What makes a better nanobody against a radical SAM core domain-containing protein

The target is an archaeal radical SAM core domain-containing protein, possibly a single domain of it.

Target sequence: MRVGETTCKGIINRSGIKGVDYAVNPYIGCGHGCVYCYARFMTRWYHPGERWGSFVDVKRNALDCMRREAGDKPPGVILFSSVTDAYQPLERKTGLTRSLLQVLAEHDHPVEVLTKSSLVVRDLDVLSMFDQVEVGLTLTSIDDRVRRVFEPAASTVQERLDALKAFSDQGVDTYAFLGPLLPYVSEDRLEELLNILADRVGRVIVDRLNIKAGNWGPIRETLEDHYPDLLPRFKEASAEGSPYYEALRGKVKGMLEKRSIPADLVY

Starting nanobody, numbered sequentially rather than by an antibody scheme: DVQLQASGGGSVQAGGSLRLSCVASQNISRLYSVGWYRQVPGSQRERVALIQRDKTFYAGSVEGRFTISRDNAKNSIYLQMNNLKPEDSAVYYCRARDLGPYWGQGTQVTVSS

Predicted starting complex, target first:
Amino acid sequence: MRVGETTCKGIINRSGIKGVDYAVNPYIGCGHGCVYCYARFMTRWYHPGERWGSFVDVKRNALDCMRREAGDKPPGVILFSSVTDAYQPLERKTGLTRSLLQVLAEHDHPVEVLTKSSLVVRDLDVLSMFDQVEVGLTLTSIDDRVRRVFEPAASTVQERLDALKAFSDQGVDTYAFLGPLLPYVSEDRLEELLNILADRVGRVIVDRLNIKAGNWGPIRETLEDHYPDLLPRFKEASAEGSPYYEALRGKVKGMLEKRSIPADLVY
Amino acid sequence: DVQLQASGGGSVQAGGSLRLSCVASQNISRLYSVGWYRQVPGSQRERVALIQRDKTFYAGSVEGRFTISRDNAKNSIYLQMNNLKPEDSAVYYCRARDLGPYWGQGTQVTVSS
């Protein structure tokens, strides 16, 4: 993986994400390099021709921007992060996300974190300083073999579940992002996952897999290598007009209601 | 939407007690968390007490003096505040959460020395 530096004009940027007013993206690129990741569209402007997951640029002036901007922006929900992961492997060395949060904690913004990394537990002390904070972990499957195939550089499933428990045990609001639901593999043993989550999160967000931003090629290659018998059904389920996701939505909704888990099914 | 109505604030001498109440518009037994926060002008709002699932949390500054409780039958959340100190003076807000947070309007607590 290639590590570089860049500068940014600002670090707290308006977001089009529903329920989020701003996003903070400390990095360009993502060391997780997840197979399905839509943020690979960034390679059209940054490092064209390079593989998603092979580069990360650090926004070296991000902390200066945060010191200036945190007090100037009207209060609103800030997401760490929208087109990168703020706790990707490089964050262990840089501490940039931790430094940004420390400055932001002195100001009146609700904060949301969404990550695939258990490194977020390092910052439990800083995140606990916020009067309005929510920590989310992405969980595409309970099966760590699925994680190894589709999210090879991300924390293990058990590490993510332990992270949710660590925050919940300190009274910090938590959620699980069950997305993208990968056809057939995500639904496998899903009730087992929800049983664990029922005691560790205040809510769940559920989203389908969307084939966009050039992610089909990497997904197809991964299925050919690891799930070749599944590939035709996976492709059909992912296609526009397929009944698969509507049926899955109904099943997941029922499982969540049975367990009294508040949920947003965003597809 | 959950609507929250907070009451029970007022003026009291140091060492005194107050009980804050917060009535919810709907059943609180299904909510992820319910709690009390306080804010002194010019400062950030701080968590005072929280019931989250079956766990209860207190700020260190109030532990042993304040007790959070709830009455699901009355859709009410309470904060019993004993041995009050001047530094407890603040606007107190109740909060409930499921998908998103819901806040009550504040109730003023003033503790005179």

All structures here are computed, and every binding outcome is a prediction drawn from them rather than a measurement.

Mutant 1. Here R95→Y is examined, replacing a binder CDR3 arginine that forms a salt bridge with target D173. Predicted binding is diminished by it. The mutant cannot be placed reliably on the target, so its contacts are unknown, but a neutral tyrosine would give up the charge pairing.

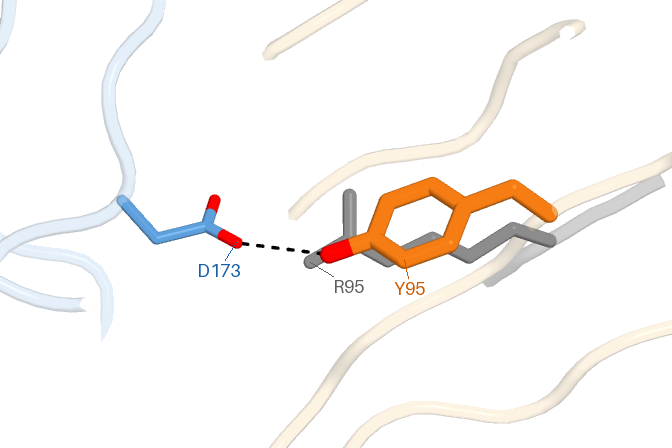
Close-up of R95→Y near target D173, with the old side chain gray, the new one orange and target residues blue. Here and below, any dashes link polar atoms that lie close in one sampled model; some don't hold up in repeat predictions, and the text doesn't count them.

Mutant 2. R95→N puts a small polar group in place of the same partner of target D173. Against the parent sequence, the predicted advantage goes to the parent. Again no dependable complex emerges. Asparagine can donate hydrogen bonds, but probably lacks the reach and charge needed.

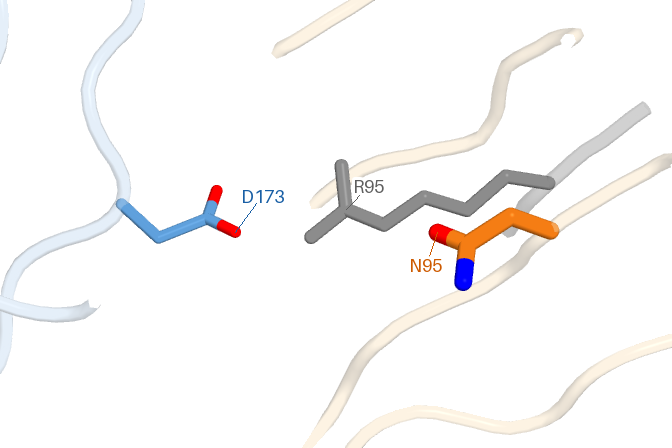
Close-up of R95→N with target D173.

Mutant 3. L99→E changes a CDR3 leucine that lies against target R203, P262 and A263 and hydrogen-bonds to R203 through its own backbone. What the swap produces is weaker predicted binding. The model leaves the placement uncertain. An acid near R203 looks attractive, but losing leucine's nonpolar surface may cost more than the charge offers.

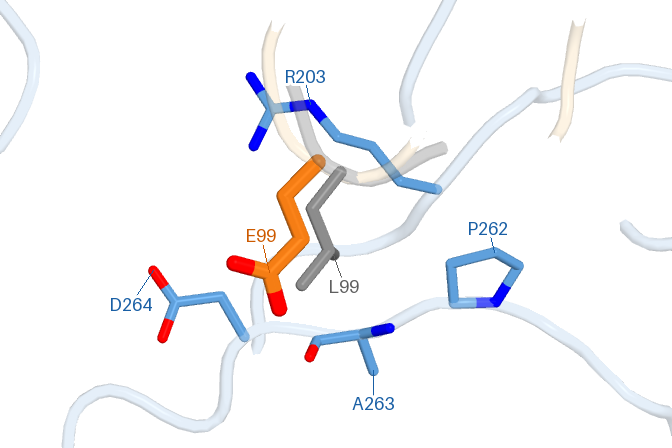
Close-up of L99→E with target R203, P262, A263 and D264.

Mutant 4. Here L99→R is examined, bringing the opposite charge to the leucine's spot by target R203, P262 and A263. Modelled binding is diminished by it, and no trustworthy arrangement appears. Since both charges do worse, the likeliest reading is that this patch prefers a hydrophobic side chain.

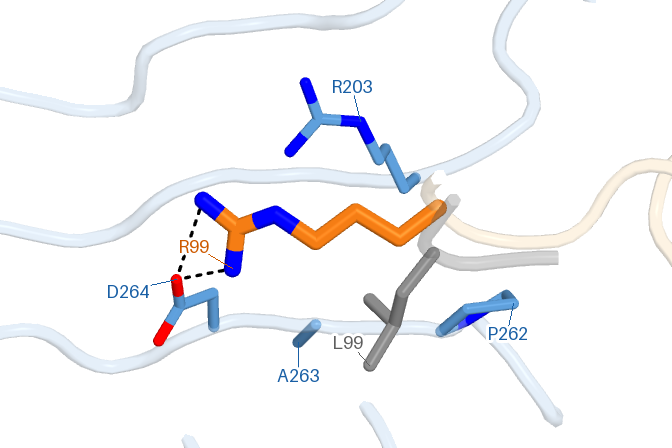
Close-up of L99→R with target R203, P262, A263 and D264.

Mutant 5. R53→Y removes a CDR2 arginine that hydrogen-bonds to the backbone of target A198 and V201. In predicted binding, the parent sequence has the advantage. The mutant's position is unresolved. A198 sits near the end of a helix, where free carbonyls would plausibly suit a flexible, positive donor better than a stiff ring.

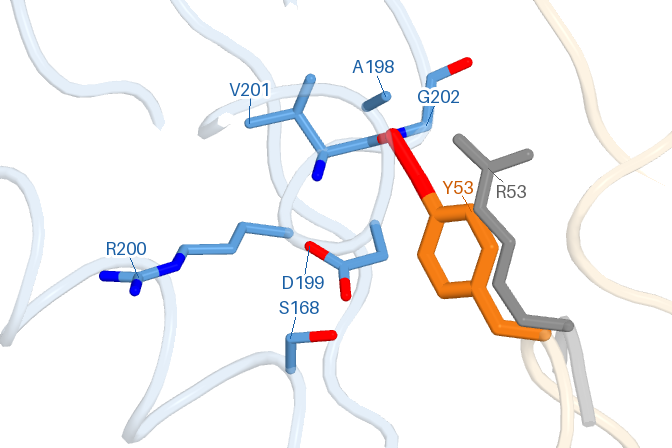
Close-up of R53→Y with target residues including A198, D199 and V201.

Mutant 6. P101→Y replaces a CDR3 proline that makes no consistent contact with the target. The swap produces much tighter predicted binding, and this becomes the parent sequence. Y101 rests against target Q132 and hydrogen-bonds to the backbone of V133. Target D131 also gains a contact with binder Y37, a salt bridge with R45 and a backbone hydrogen bond from R95. Binder Q44 loses its bonds to the A105 and H107 backbone, and L99 its bond to R203. The gain probably combines the new side chain's contacts with a closer fit around D131.

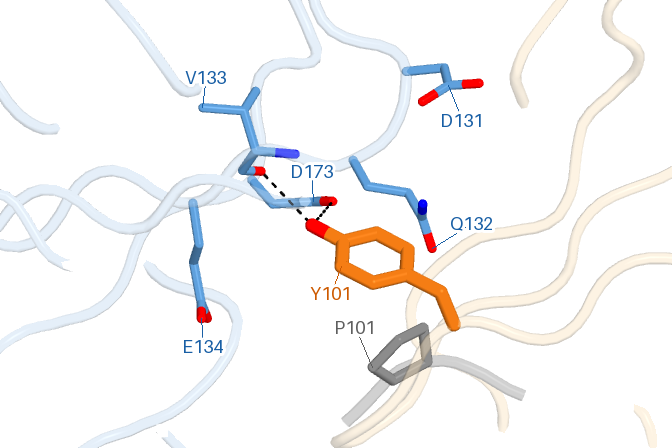
Close-up of P101→Y with target D131, Q132, V133, E134 and D173.

Mutant 7. Here Q52→R is examined, at a CDR2 glutamine that now touches target G171 and hydrogen-bonds to D173. Predicted binding is greatly diminished by it. No convincing complex forms in the model. Despite the nearby acid, arginine may simply be too long for the space.

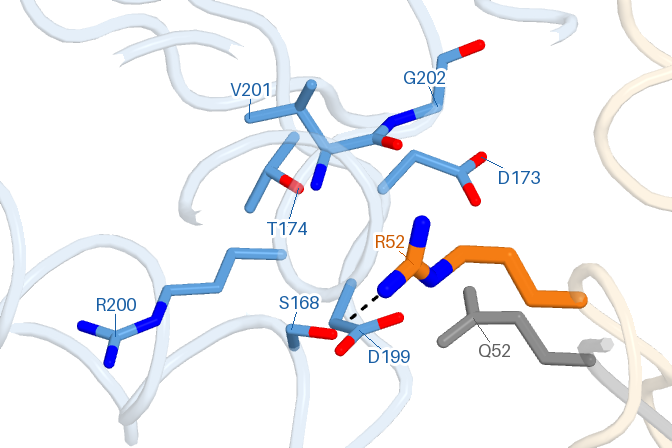
Close-up of Q52→R with target residues including S168, D173 and T174.

Mutant 8. D98→G strips the side chain from a CDR3 aspartate with no stable target contact in the current parent sequence. The predicted advantage stays with the parent. G98 only grazes target G202 and R203. Binder Q44 and Q52 gain hydrogen bonds, but R95 loses its bond to target D131 and R97 its salt bridge with D173. Glycine may loosen the loop that positions both arginines.

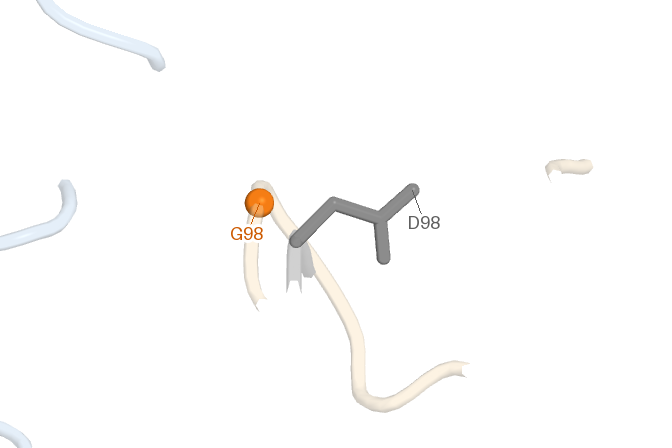
Close-up of D98→G, with no target residue near enough to draw.

Mutant 9. V34→M enlarges a CDR1 residue that has no lasting contact with the target. What it produces is far weaker predicted binding. Methionine makes no steady contact either. Binder Q44 trades target E106 for A105, while Y32 and Q52 gain hydrogen bonds to T174 and S168. These shifts do not explain so large a drop, though extra bulk could disturb the nanobody's own packing.

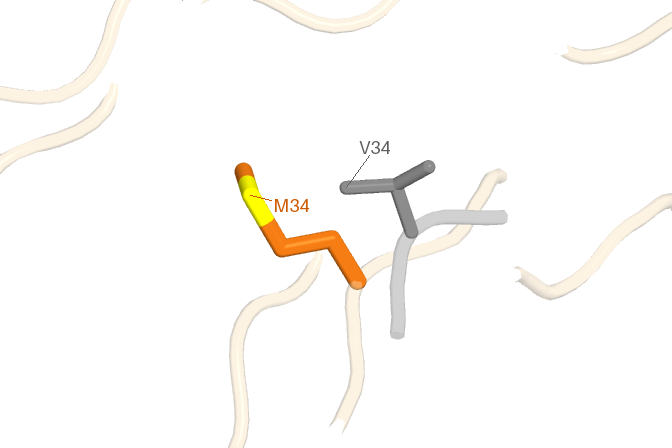
Close-up of V34→M, with no target residue close enough to show.

Mutant 10. Here Q52→L is examined, giving a nonpolar side chain to the position that meets target G171 and hydrogen-bonds to D173. Computed binding is sharply diminished by it. Leucine keeps the G171 contact but cannot make the hydrogen bond. Binder S33 bonds to D173 instead, while Q44 lets go of target E106. Similar size is apparently not enough without the polar amide.

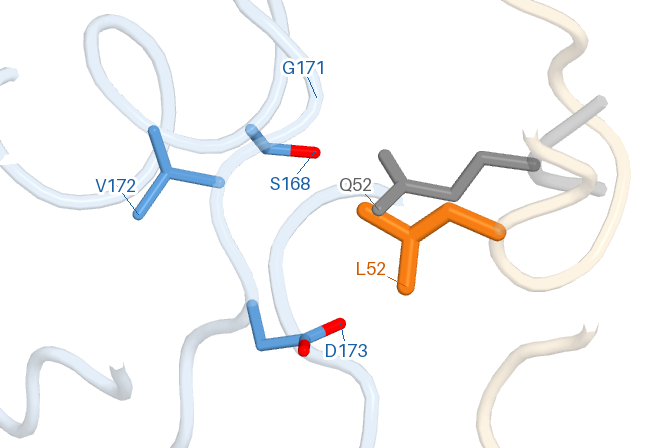
Close-up of Q52→L with target S168, G171, V172 and D173.

Mutant 11. Y101→L replaces the tyrosine that lies against target Q132 and bonds to the V133 backbone. Against the parent sequence, predicted binding is about a tie, and tyrosine is kept. Leucine still covers Q132 but loses the hydrogen bond. Binder R95 and W103 lose contacts with target D131, while L99 gains P262 and A263. This suggests that covering Q132, or simply removing proline, matters more than tyrosine's hydroxyl.

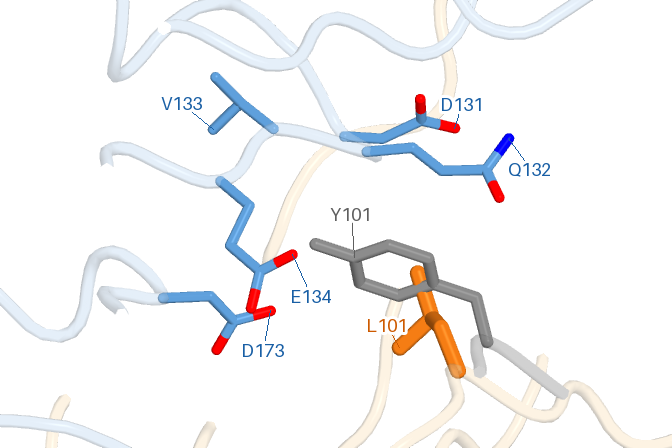
Close-up of Y101→L with target D131, Q132, V133, E134 and D173.

Mutant 12. R95→Q alters the arginine that now links the backbone of target D131 with the charge of D173. The swap produces much weaker predicted binding, with no reliable placement. Glutamine is longer than asparagine but still neutral, which again points to a need for arginine's charge and reach.

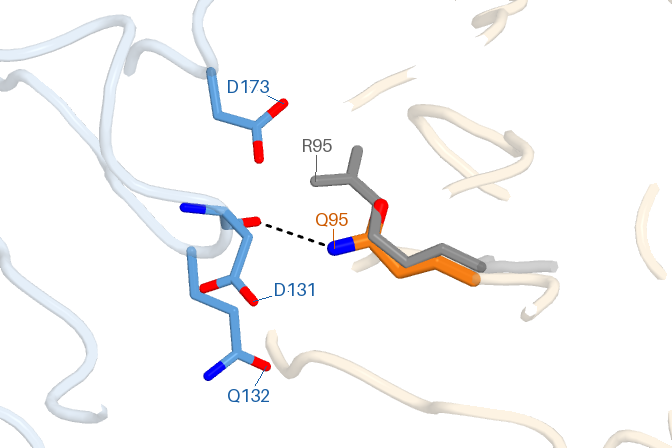
Close-up of R95→Q with target D131, Q132 and D173.

Mutant 13. Here R97→K is examined, at a CDR3 arginine that forms salt bridges with target E134 and D173 but sits near the like charge of R203. Predicted binding is enhanced by it, so the parent sequence now carries both Y101 and K97. Lysine lies against both acids and keeps only the E134 salt bridge, with R203 still close. Its slimmer tip may fit this crowded, charged patch better.

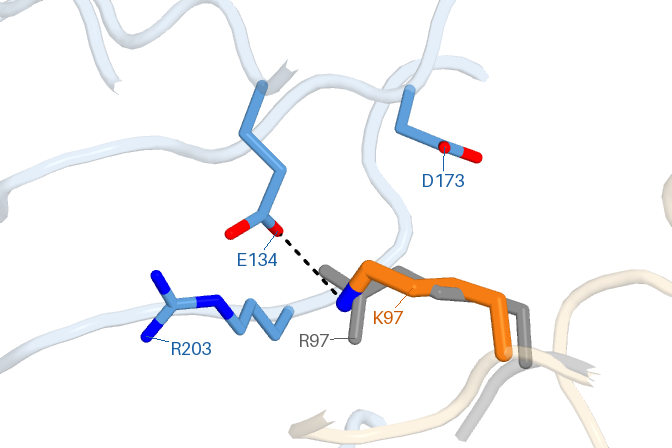
Close-up of R97→K with target E134, D173 and R203.

Mutant 14. Q52→R returns in the new background, where the glutamine touches target G171 and hydrogen-bonds to the S168 backbone. The parent sequence has a large predicted advantage. This time arginine can be placed, touching and hydrogen-bonding to S168, but the G171 contact is gone. A polar tip apparently cannot make up for a poor fit.

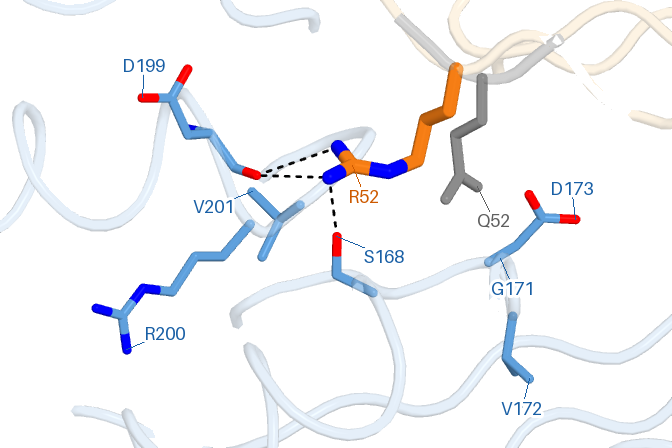
Close-up of Q52→R with target residues including S168, G171 and D173.

Mutant 15. R95→H replaces the arginine that holds target D173 and the D131 backbone. What it produces is weaker predicted binding. Histidine makes no persistent target contact, although binder Q52 picks up a hydrogen bond to D173. Short and mostly neutral, histidine probably lacks what the other replacements here lacked.

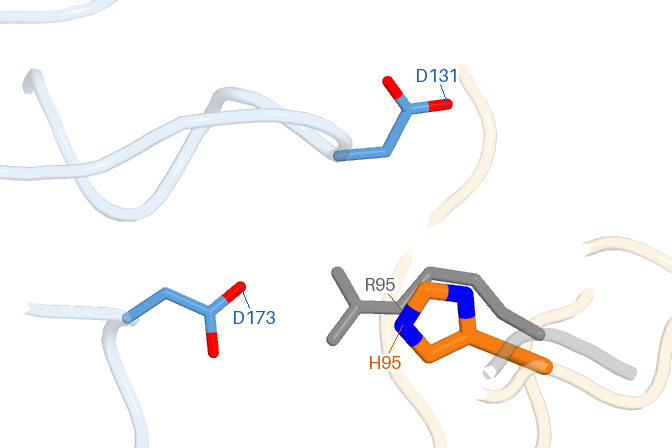
Close-up of R95→H with target D131 and D173.

Mutant 16. Here Q52→T is examined, shortening the side chain that reaches target G171 and the S168 backbone. Modelled binding is strongly diminished by it. Threonine has no regular contact with the target, binder D54 ends up near the like-charged target D199, and R95 loses its bond to D131. Threonine seems too short, so both length and polarity probably count here.

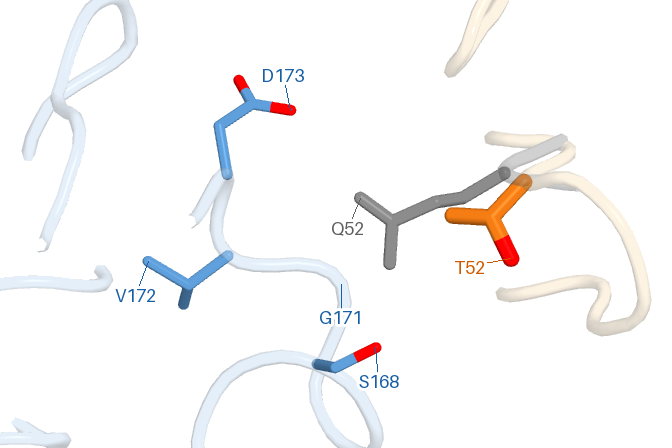
Close-up of Q52→T with target S168, G171, V172 and D173.

Mutant 17. R53→K changes the arginine that bonds to the backbone of target A198 and V201. Predicted binding is essentially a tie with the parent sequence, which keeps its arginine. Lysine retains only the A198 bond. Set beside the tyrosine mutant, this suggests that a long, positive donor matters more than the V201 bond.

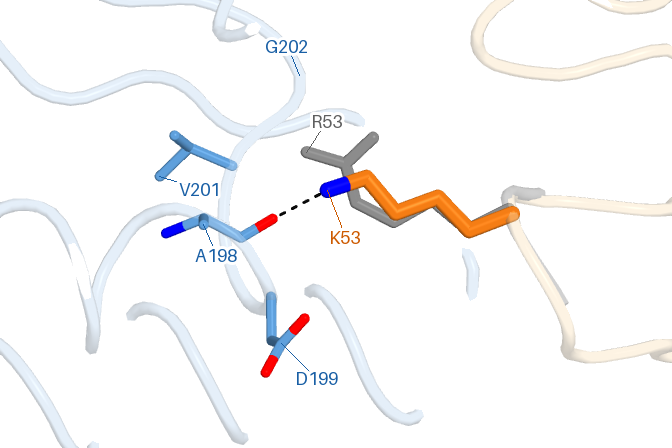
Close-up of R53→K with target A198, D199, V201 and G202.

The best design overall carries P101→Y and R97→K. It is predicted to bind far better than the starting nanobody, with moderate confidence in the modelled interface.

Final sequence: DVQLQASGGGSVQAGGSLRLSCVASQNISRLYSVGWYRQVPGSQRERVALIQRDKTFYAGSVEGRFTISRDNAKNSIYLQMNNLKPEDSAVYYCRAKDLGYYWGQGTQVTVSS

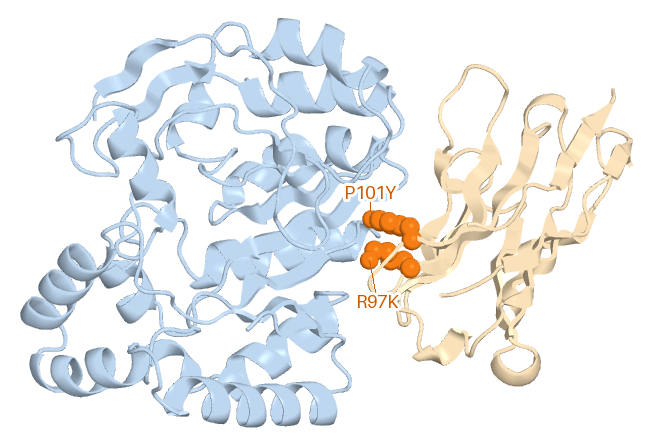
The whole final complex, with the target pale blue, the binder pale orange and the side chains that differ from the start as orange spheres.

The predictions favor a binder that meets the target's acidic E134 and D173 with positive side chains: arginine at binder position 95, which also reaches the D131 backbone, and lysine over arginine at 97. Beside them, target Q132 is better served by tyrosine or leucine at 101 than by proline, and leucine at 99 suits the surface by R203. In CDR2, the predictions favor glutamine at 52 against target S168 and G171, and arginine or lysine at 53 for the A198 backbone.

The remaining modelled contacts were not tested by swaps. Binder Y37, R45 and W103 surround target D131, Q44 meets E106, and Y32 lies against D173, V201 and G202. Binder R47, L50, K55 and F57 cover the stretch from target D169 to G171.

The predictions argue against neutral replacements at 95, either charge at 99, tyrosine at 53, and longer, shorter or nonpolar substitutes at 52. They also disfavor methionine at 34 and glycine at 98, so a residue with no steady target contact is not necessarily free to change.